# A minibinder against the blue light sensor protein of Rhodoblastus acidophilus

The binder covers a largely helical surface of the Rhodoblastus acidophilus blue light sensor protein, where phenylalanines, methionines and alanines lie among charged side chains, beside a loop and a small area of strand. The binder is a helical miniprotein of 68 residues.

Target sequence: MTEALHRLVYHSSSRIVGADDDVDEALRDILAAARRNNPRMGVTGALMFTADSFVQVIEGPRAAVERLFQTIRSDTRHDGATLLSFGPVAERAFPHWSMAFVGGPALQRRFETFARDSGYDPARISADASLDFLQKMVRAQEQGARVAG

Starting binder: QSFEEFLDELPGLPPEVREIMREMLEELEAEPDEEVARFVFLFFSVFLDDGLFEEFLERLFEFFEENR

Predicted starting complex, target first:
């Protein structure tokens, strides 16, 4: 009775507005819902919030991933959900995470400062690069490290 | 100061995080690409305090000036 494992990656534009505390609260609510619901569906993944955008990876049984994505597309906290990839995979990228998270208002401000000071514009987002980055970030977080100066 | 020299001098960095940072910088040096640079920026901004991150940014700006 094994359904083939699938992975979906999407990008969307955030509609979350307000001060840092309001943004943190909205992100906390999103993560709480994912962490509550994903185990019931056999879903794992990671969510990134930077540059006023979401990138999310979800993985699990095909039907669960498809249903979850339809729910995600209807969520009013973002718009323009663009499917970057969807297909069968041999193993989970985030096997121990109902939803890992990278981002938040502090990281957003650092990115905005970098873009302003460098003249750098955000690059196009690819599924493979986003997945690779999120895996690196989660591996690093599992080591429990933040370097203090 | 090269990226490798900068990395070697970072205090208190777990070996796995240092290796990930090295991999990301090697990728950037091999192919100076805006998407790679974005992810390098994001990763380093999470794991460096403000002072070290500003020092890193100076090197990152120098790198891109050299590759214009």

All structures and binding effects described here are computed predictions, not laboratory measurements. Each candidate is made from, and compared with, the best design so far, called the incumbent. Residues numbered above 100 belong to the target, and lower numbers to the binder unless stated otherwise.

## The target loop and the interface rim

The first candidate combines E35R, F41Y, F53K and L60E, and predicted binding is greatly reduced. In the starting design, Glu35 hydrogen-bonds to Ser126, while Phe41, Phe53 and Leu60 together cover Arg110, Phe111 and Phe114. The candidate has no reliable modelled placement. Charge reversal and added polarity are both plausible causes.

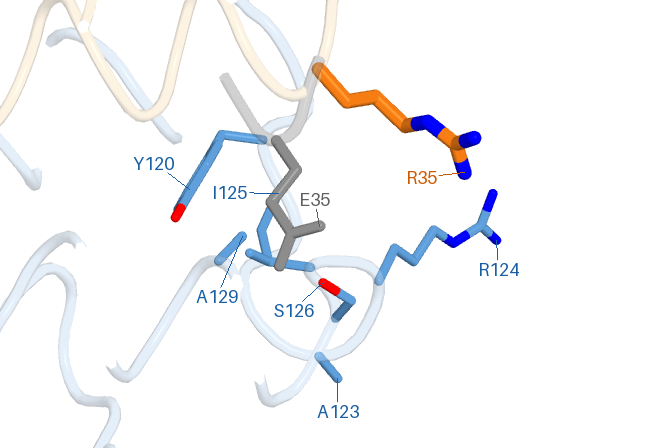
E35R is shown near target Tyr120, Arg124 and Ser126, with the old side chain gray, the new one orange and target residues blue. Throughout, dashed lines are the polar contacts of just the one model drawn; the discussion ignores those that don't recur across predictions.

E16Y with L52M gives a poorer predicted binder. Tyr16, in helix 2, trades the glutamate's salt bridge to Arg139 for contact with Ala140, Gly144 and Val147. Met52 loses the leucine's contact with Gly149, and the binder shifts. The added packing apparently fails to repay these losses.

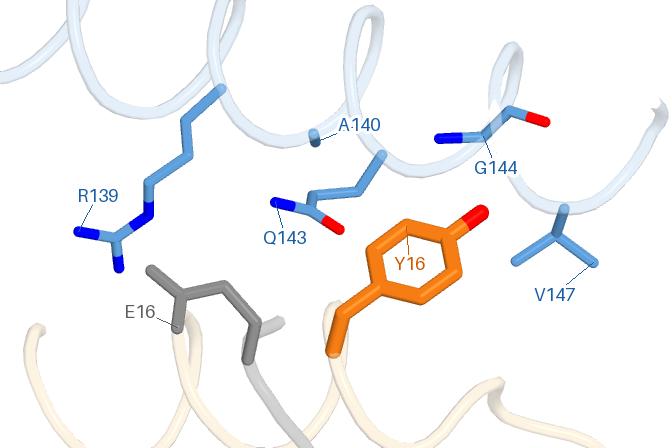
E16Y is shown beside target Arg139, Ala140, Gln143 and Val147.

The pair E34V and E65R is favored by the calculation and becomes the incumbent. Glu34, in helix 3, touches only Tyr120, with a backbone hydrogen bond. Valine gives up that bond but spreads over Phe111 and the loop from Tyr120 to Ala123, which may suit a nonpolar neighbor. Arg65 makes no lasting contact, and Glu54 replaces Asp50 as the binder's salt-bridge partner for Arg110.

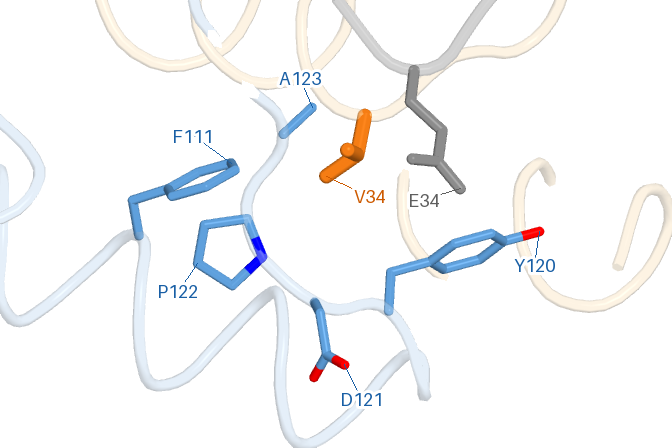
E34V is shown with target Phe111 and the loop from Tyr120 to Ala123.

## The aromatic patch and the surface near Ala140

Predicted binding is improved by E16I, M24L, R38F and L57F, and all four are carried forward. Phe38 gives up the arginine's hydrogen bond to target Thr50, but still lies against that residue and Phe111 while adding Phe114 and Tyr120. In helix 4, Phe57 rests on Thr113 and Phe114, where leucine scarcely reaches the target. Ile16 lies along Arg139, Ala140 and Gln143, and Leu24 meets Lys136. Fuller burial of the target's rings is a likely benefit, although no substitution is tested alone.

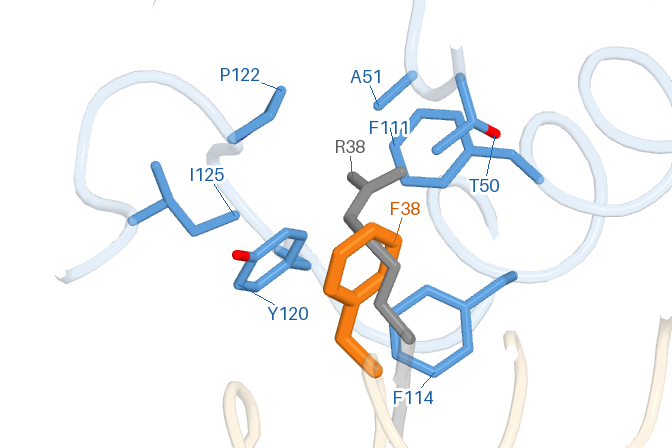
R38F is shown among target Thr50, Phe111, Phe114 and Tyr120.

The candidate carrying I16W, F43L and F61I is strongly disfavored. In the incumbent, Phe43 covers Phe133 and Met137, and Phe61 covers Phe114, Asp117 and Ser118. Smaller side chains could leave gaps, and tryptophan could crowd the Ile16 site near Ala140, but no dependable complex emerges to test either idea.

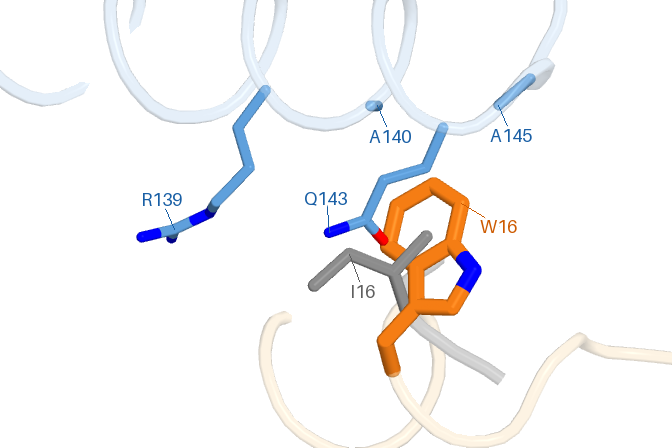
I16W is shown next to target Arg139, Ala140 and Gln143.

For V34P with V46T, the predicted effect is negative. Pro34 retains the contact with Tyr120. Thr46 stays on Met137, exchanging contact with Val147 for a backbone hydrogen bond to Arg146, while Ile16 leaves Ala140. These modest rearrangements do not clearly explain the result.

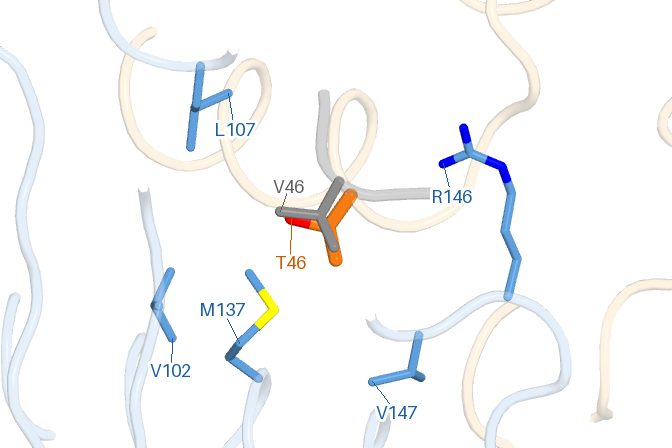
V46T is shown with target Met137, Arg146 and Val147.

L24P and V34I together make a much poorer predicted binder. Pro24 still touches Lys136, and Ile34 adds Phe114 to its contact with Tyr120, but Ile16 loses Arg139 and Ala140. Proline lacks the amide hydrogen needed for helical hydrogen bonding, so distortion of helix 2 is a reasonable inference.

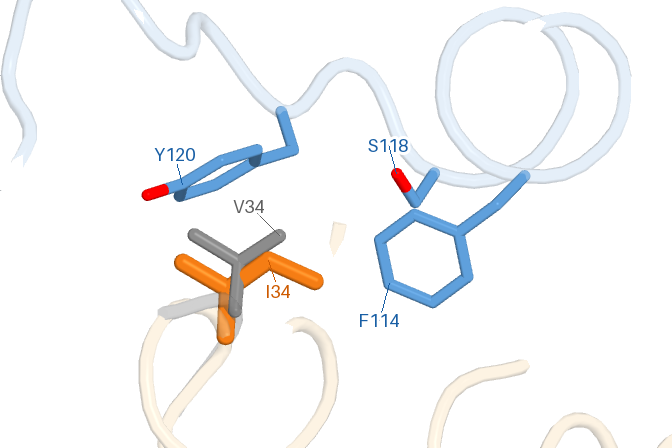
V34I is shown beside target Phe114, Ser118 and Tyr120.

## The central face of helix 3

With F41V, L42Q and F47W, predicted binding is reduced. Phe41 spans Arg110, Phe111 and Phe114, whereas valine reaches only Phe114. Gln42 gains a hydrogen bond to target Thr50 but loses the leucine's contact with Leu107. Trp47 merely grazes Ala140, where phenylalanine also covers Met137 and Ala145. The new polar bond seems insufficient to offset thinner hydrophobic packing.

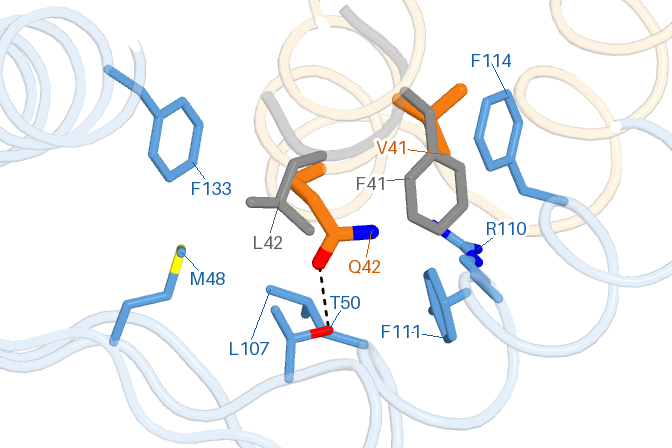
L42Q and F41V are shown with target Thr50, Leu107, Phe114 and Phe133.

F39Q with R68Q has a large negative predicted effect. Phe39 nestles among Ile125, Ala129, Ser130 and Phe133, of which glutamine keeps only Ala129. At the binder's C terminus, Gln68 loses the arginine's hydrogen bond to the Ser118 backbone. Vacating a mostly nonpolar site is probably costly, though the two losses cannot be separated.

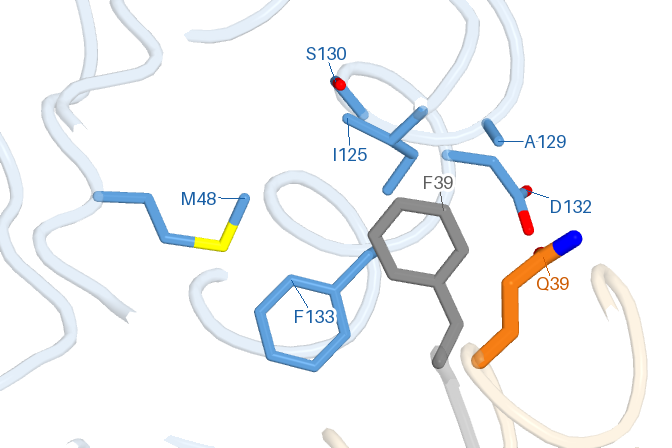
F39Q is shown among target Ile125, Ala129, Ser130 and Phe133.

The calculation strongly disfavors the combination of V34Q, S45M and L48W. In the incumbent, Val34 rests on Tyr120, Ser45 has a backbone hydrogen bond with Arg110, and the binder's loop residue Leu48 brushes the same arginine. All the replacements are larger, but the candidate's position is too uncertain to establish crowding as the cause.

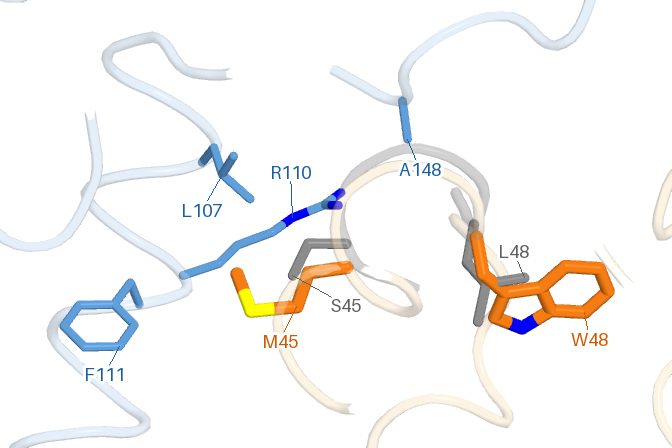
S45M and L48W are shown near target Leu107, Arg110 and Phe111.

V17G, F39Y and F53W sharply reduce predicted binding. Val17 only skims Ala140 and Ala145, yet glycine could loosen helix 2. Tyrosine brings a hydroxyl to the Phe39 site beside Phe133, and tryptophan enlarges the ring facing Arg110. Without a trustworthy bound structure, these explanations remain conjecture.

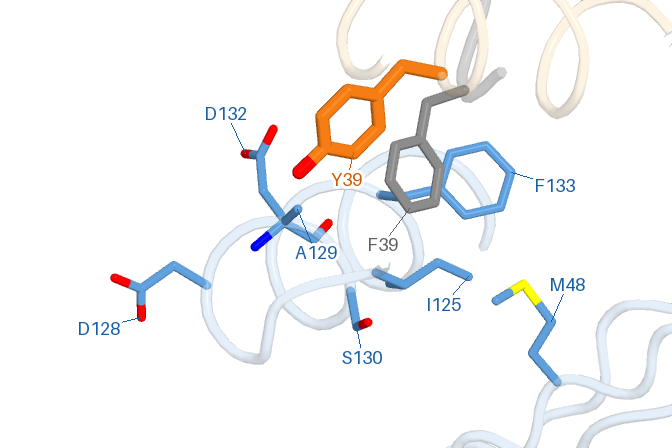
F39Y is shown with target Met48, Ile125, Ala129 and Phe133.

## The adjoining faces of helices 3 and 4

The candidate with S45Q, F61L and F64M is a better predicted binder and takes over as incumbent. Gln45 lies against Leu107, while the serine's backbone hydrogen bond to Arg110 disappears. Leu61 keeps Phe114 and Asp117 but releases Ser118, and Met64 has no persistent partner. Elsewhere, Phe43 gains Ala140, Val34 gains Ser118, and Glu54 pairs with Arg110, so the benefit may come from a general resettling.

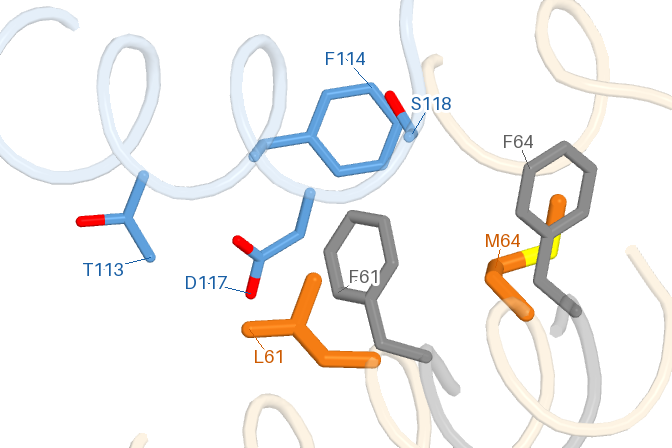
F61L and F64M are shown beside target Phe114, Asp117 and Ser118.

L42E with R65K is disfavored by the calculation. Glu42 keeps the leucine's contacts with target Thr50 and Phe133 and adds a hydrogen bond to the threonine, while Lys65 loses the arginine's salt bridge to Asp117. As with glutamine at position 42, the bond may not repay the cost of removing a polar group from water.

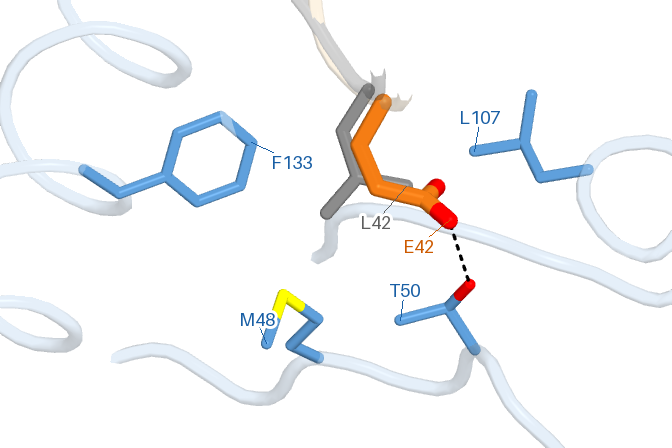
L42E is shown among target Met48, Thr50, Leu107 and Phe133.

The predicted effect of F38L, V46W and F47W is negative. Leu38 still meets the aromatic patch but no longer reaches target Thr50. Trp46 remains on Met137, while Trp47 leaves it for Gly144 and Arg146. Phe39 also loses Ile125, and Phe41 loses Phe114, suggesting that helix 3 sits less snugly.

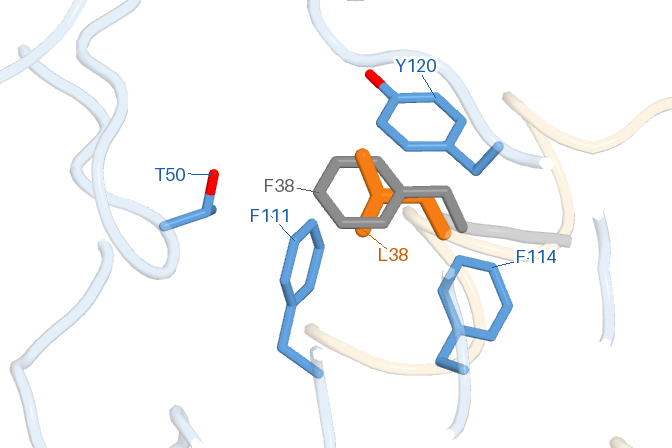
F38L is shown with target Thr50, Phe111, Phe114 and Tyr120.

A37G with V46T improves predicted binding, and both substitutions are retained. Gly37 has less contact with Phe114 than alanine does, and Thr46 touches Met137 just as valine does. Helix 4 gains contacts, with Leu60 on Phe114, Leu61 on Thr113 and Met64 on Ser118. Removing a methyl group may let that helix approach. Since V46T also appears in a disfavored candidate, its own contribution is unclear.

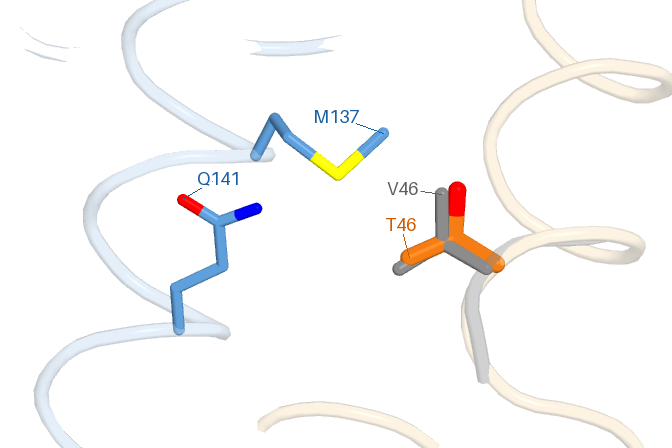
V46T is shown beside target Met137 and Gln141.

## The flanking helices and the Ser126 loop

I16Y with L60K yields a far poorer predicted binder. Ile16 in the incumbent lies along Arg139, Ala140 and Gln143, and Leu60 helps cover Phe114. No reliable arrangement is found for the candidate. Both tyrosine at position 16 and a charge at position 60 feature in earlier disfavored candidates, so either could contribute.

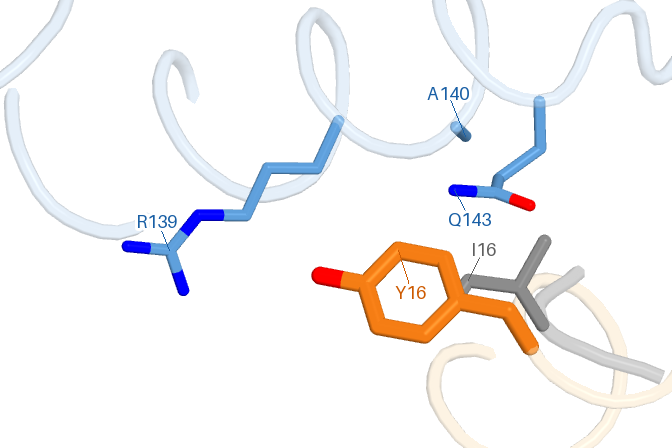
I16Y is shown next to target Arg139, Ala140 and Gln143.

With I20M and E35K, predicted binding falls steeply. Glu35 hydrogen-bonds to the backbone and side chain of Ser126, whereas lysine only brushes Tyr120 and Arg124. Met20 moves from the isoleucine's partner, Lys136, to Arg139 and Ala140. Lysine cannot replace a carboxylate as a hydrogen-bond acceptor, which plausibly releases the loop.

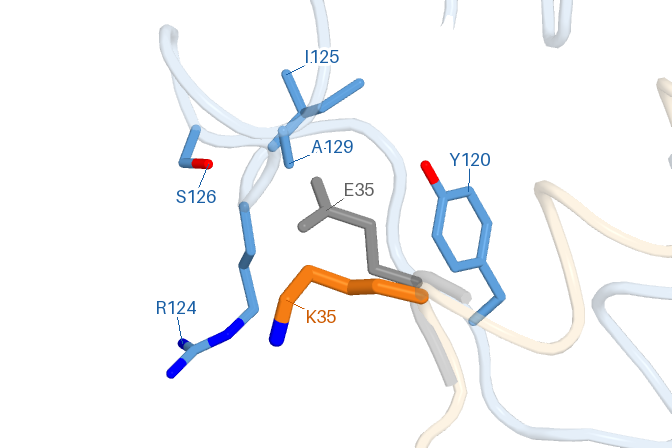
E35K is shown with target Tyr120, Arg124, Ile125 and Ser126.

The set I16Q, L24E, E35L and M64N is heavily disfavored by the calculation. Leucine removes the carboxylate that engages Ser126, while polar groups replace nonpolar ones facing Ala140, Lys136 and Ser118. The candidate cannot be placed with confidence, so its new contacts are unknown.

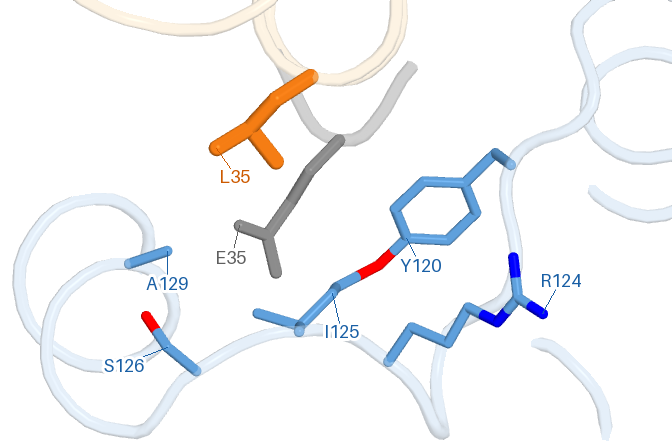
E35L is shown near target Ile125, Ser126 and Ala129.

## The interface as a whole

The best design overall carries E16I, M24L, E34V, A37G, R38F, S45Q, V46T, L57F, F61L, F64M and E65R. It is a far better predicted binder than the starting design, and its interface is modelled with confidence.

Final binder: QSFEEFLDELPGLPPIVREIMRELLEELEAEPDVEVGFFVFLFFQTFLDDGLFEEFFERLLEFMRENR

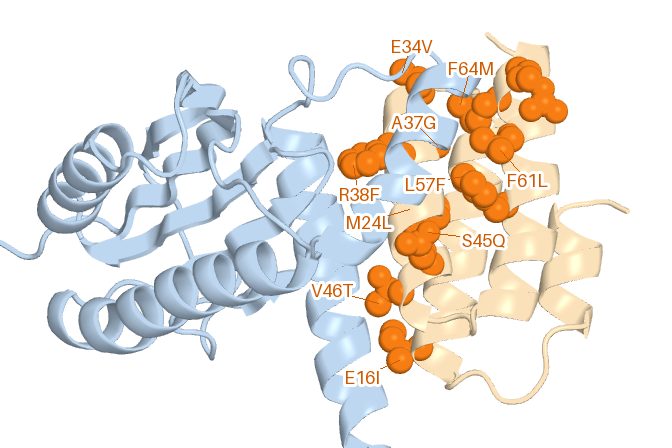
The final complex is shown with the target pale blue, the binder pale orange and side chains that differ from the start as orange spheres.

The predictions favor a broad hydrophobic face on helix 3, although each positional preference is inferred from grouped substitutions. Phenylalanines at 38 and 41 cover Phe111 and Phe114, those at 39, 43 and 47 cover the surface around Phe133 and Met137, and Leu42 sits between target Thr50 and Phe133. Nonpolar Phe57, Leu60 and Leu61 enclose Phe114 from helix 4, while aliphatic Ile16 and Val34 suit the edges near Ala140 and Tyr120.

Charged residues are favored where they have specific partners: Glu35 with Ser126, the binder's Asp50 and Glu54 with Arg110, and Arg65 with Asp117. The calculation disfavors candidates that shrink the central phenylalanines, put polar groups at 39, 42 or 60, remove the carboxylate at 35, place large aromatics at 16 or tryptophan at 47, or introduce proline or glycine into helix 2.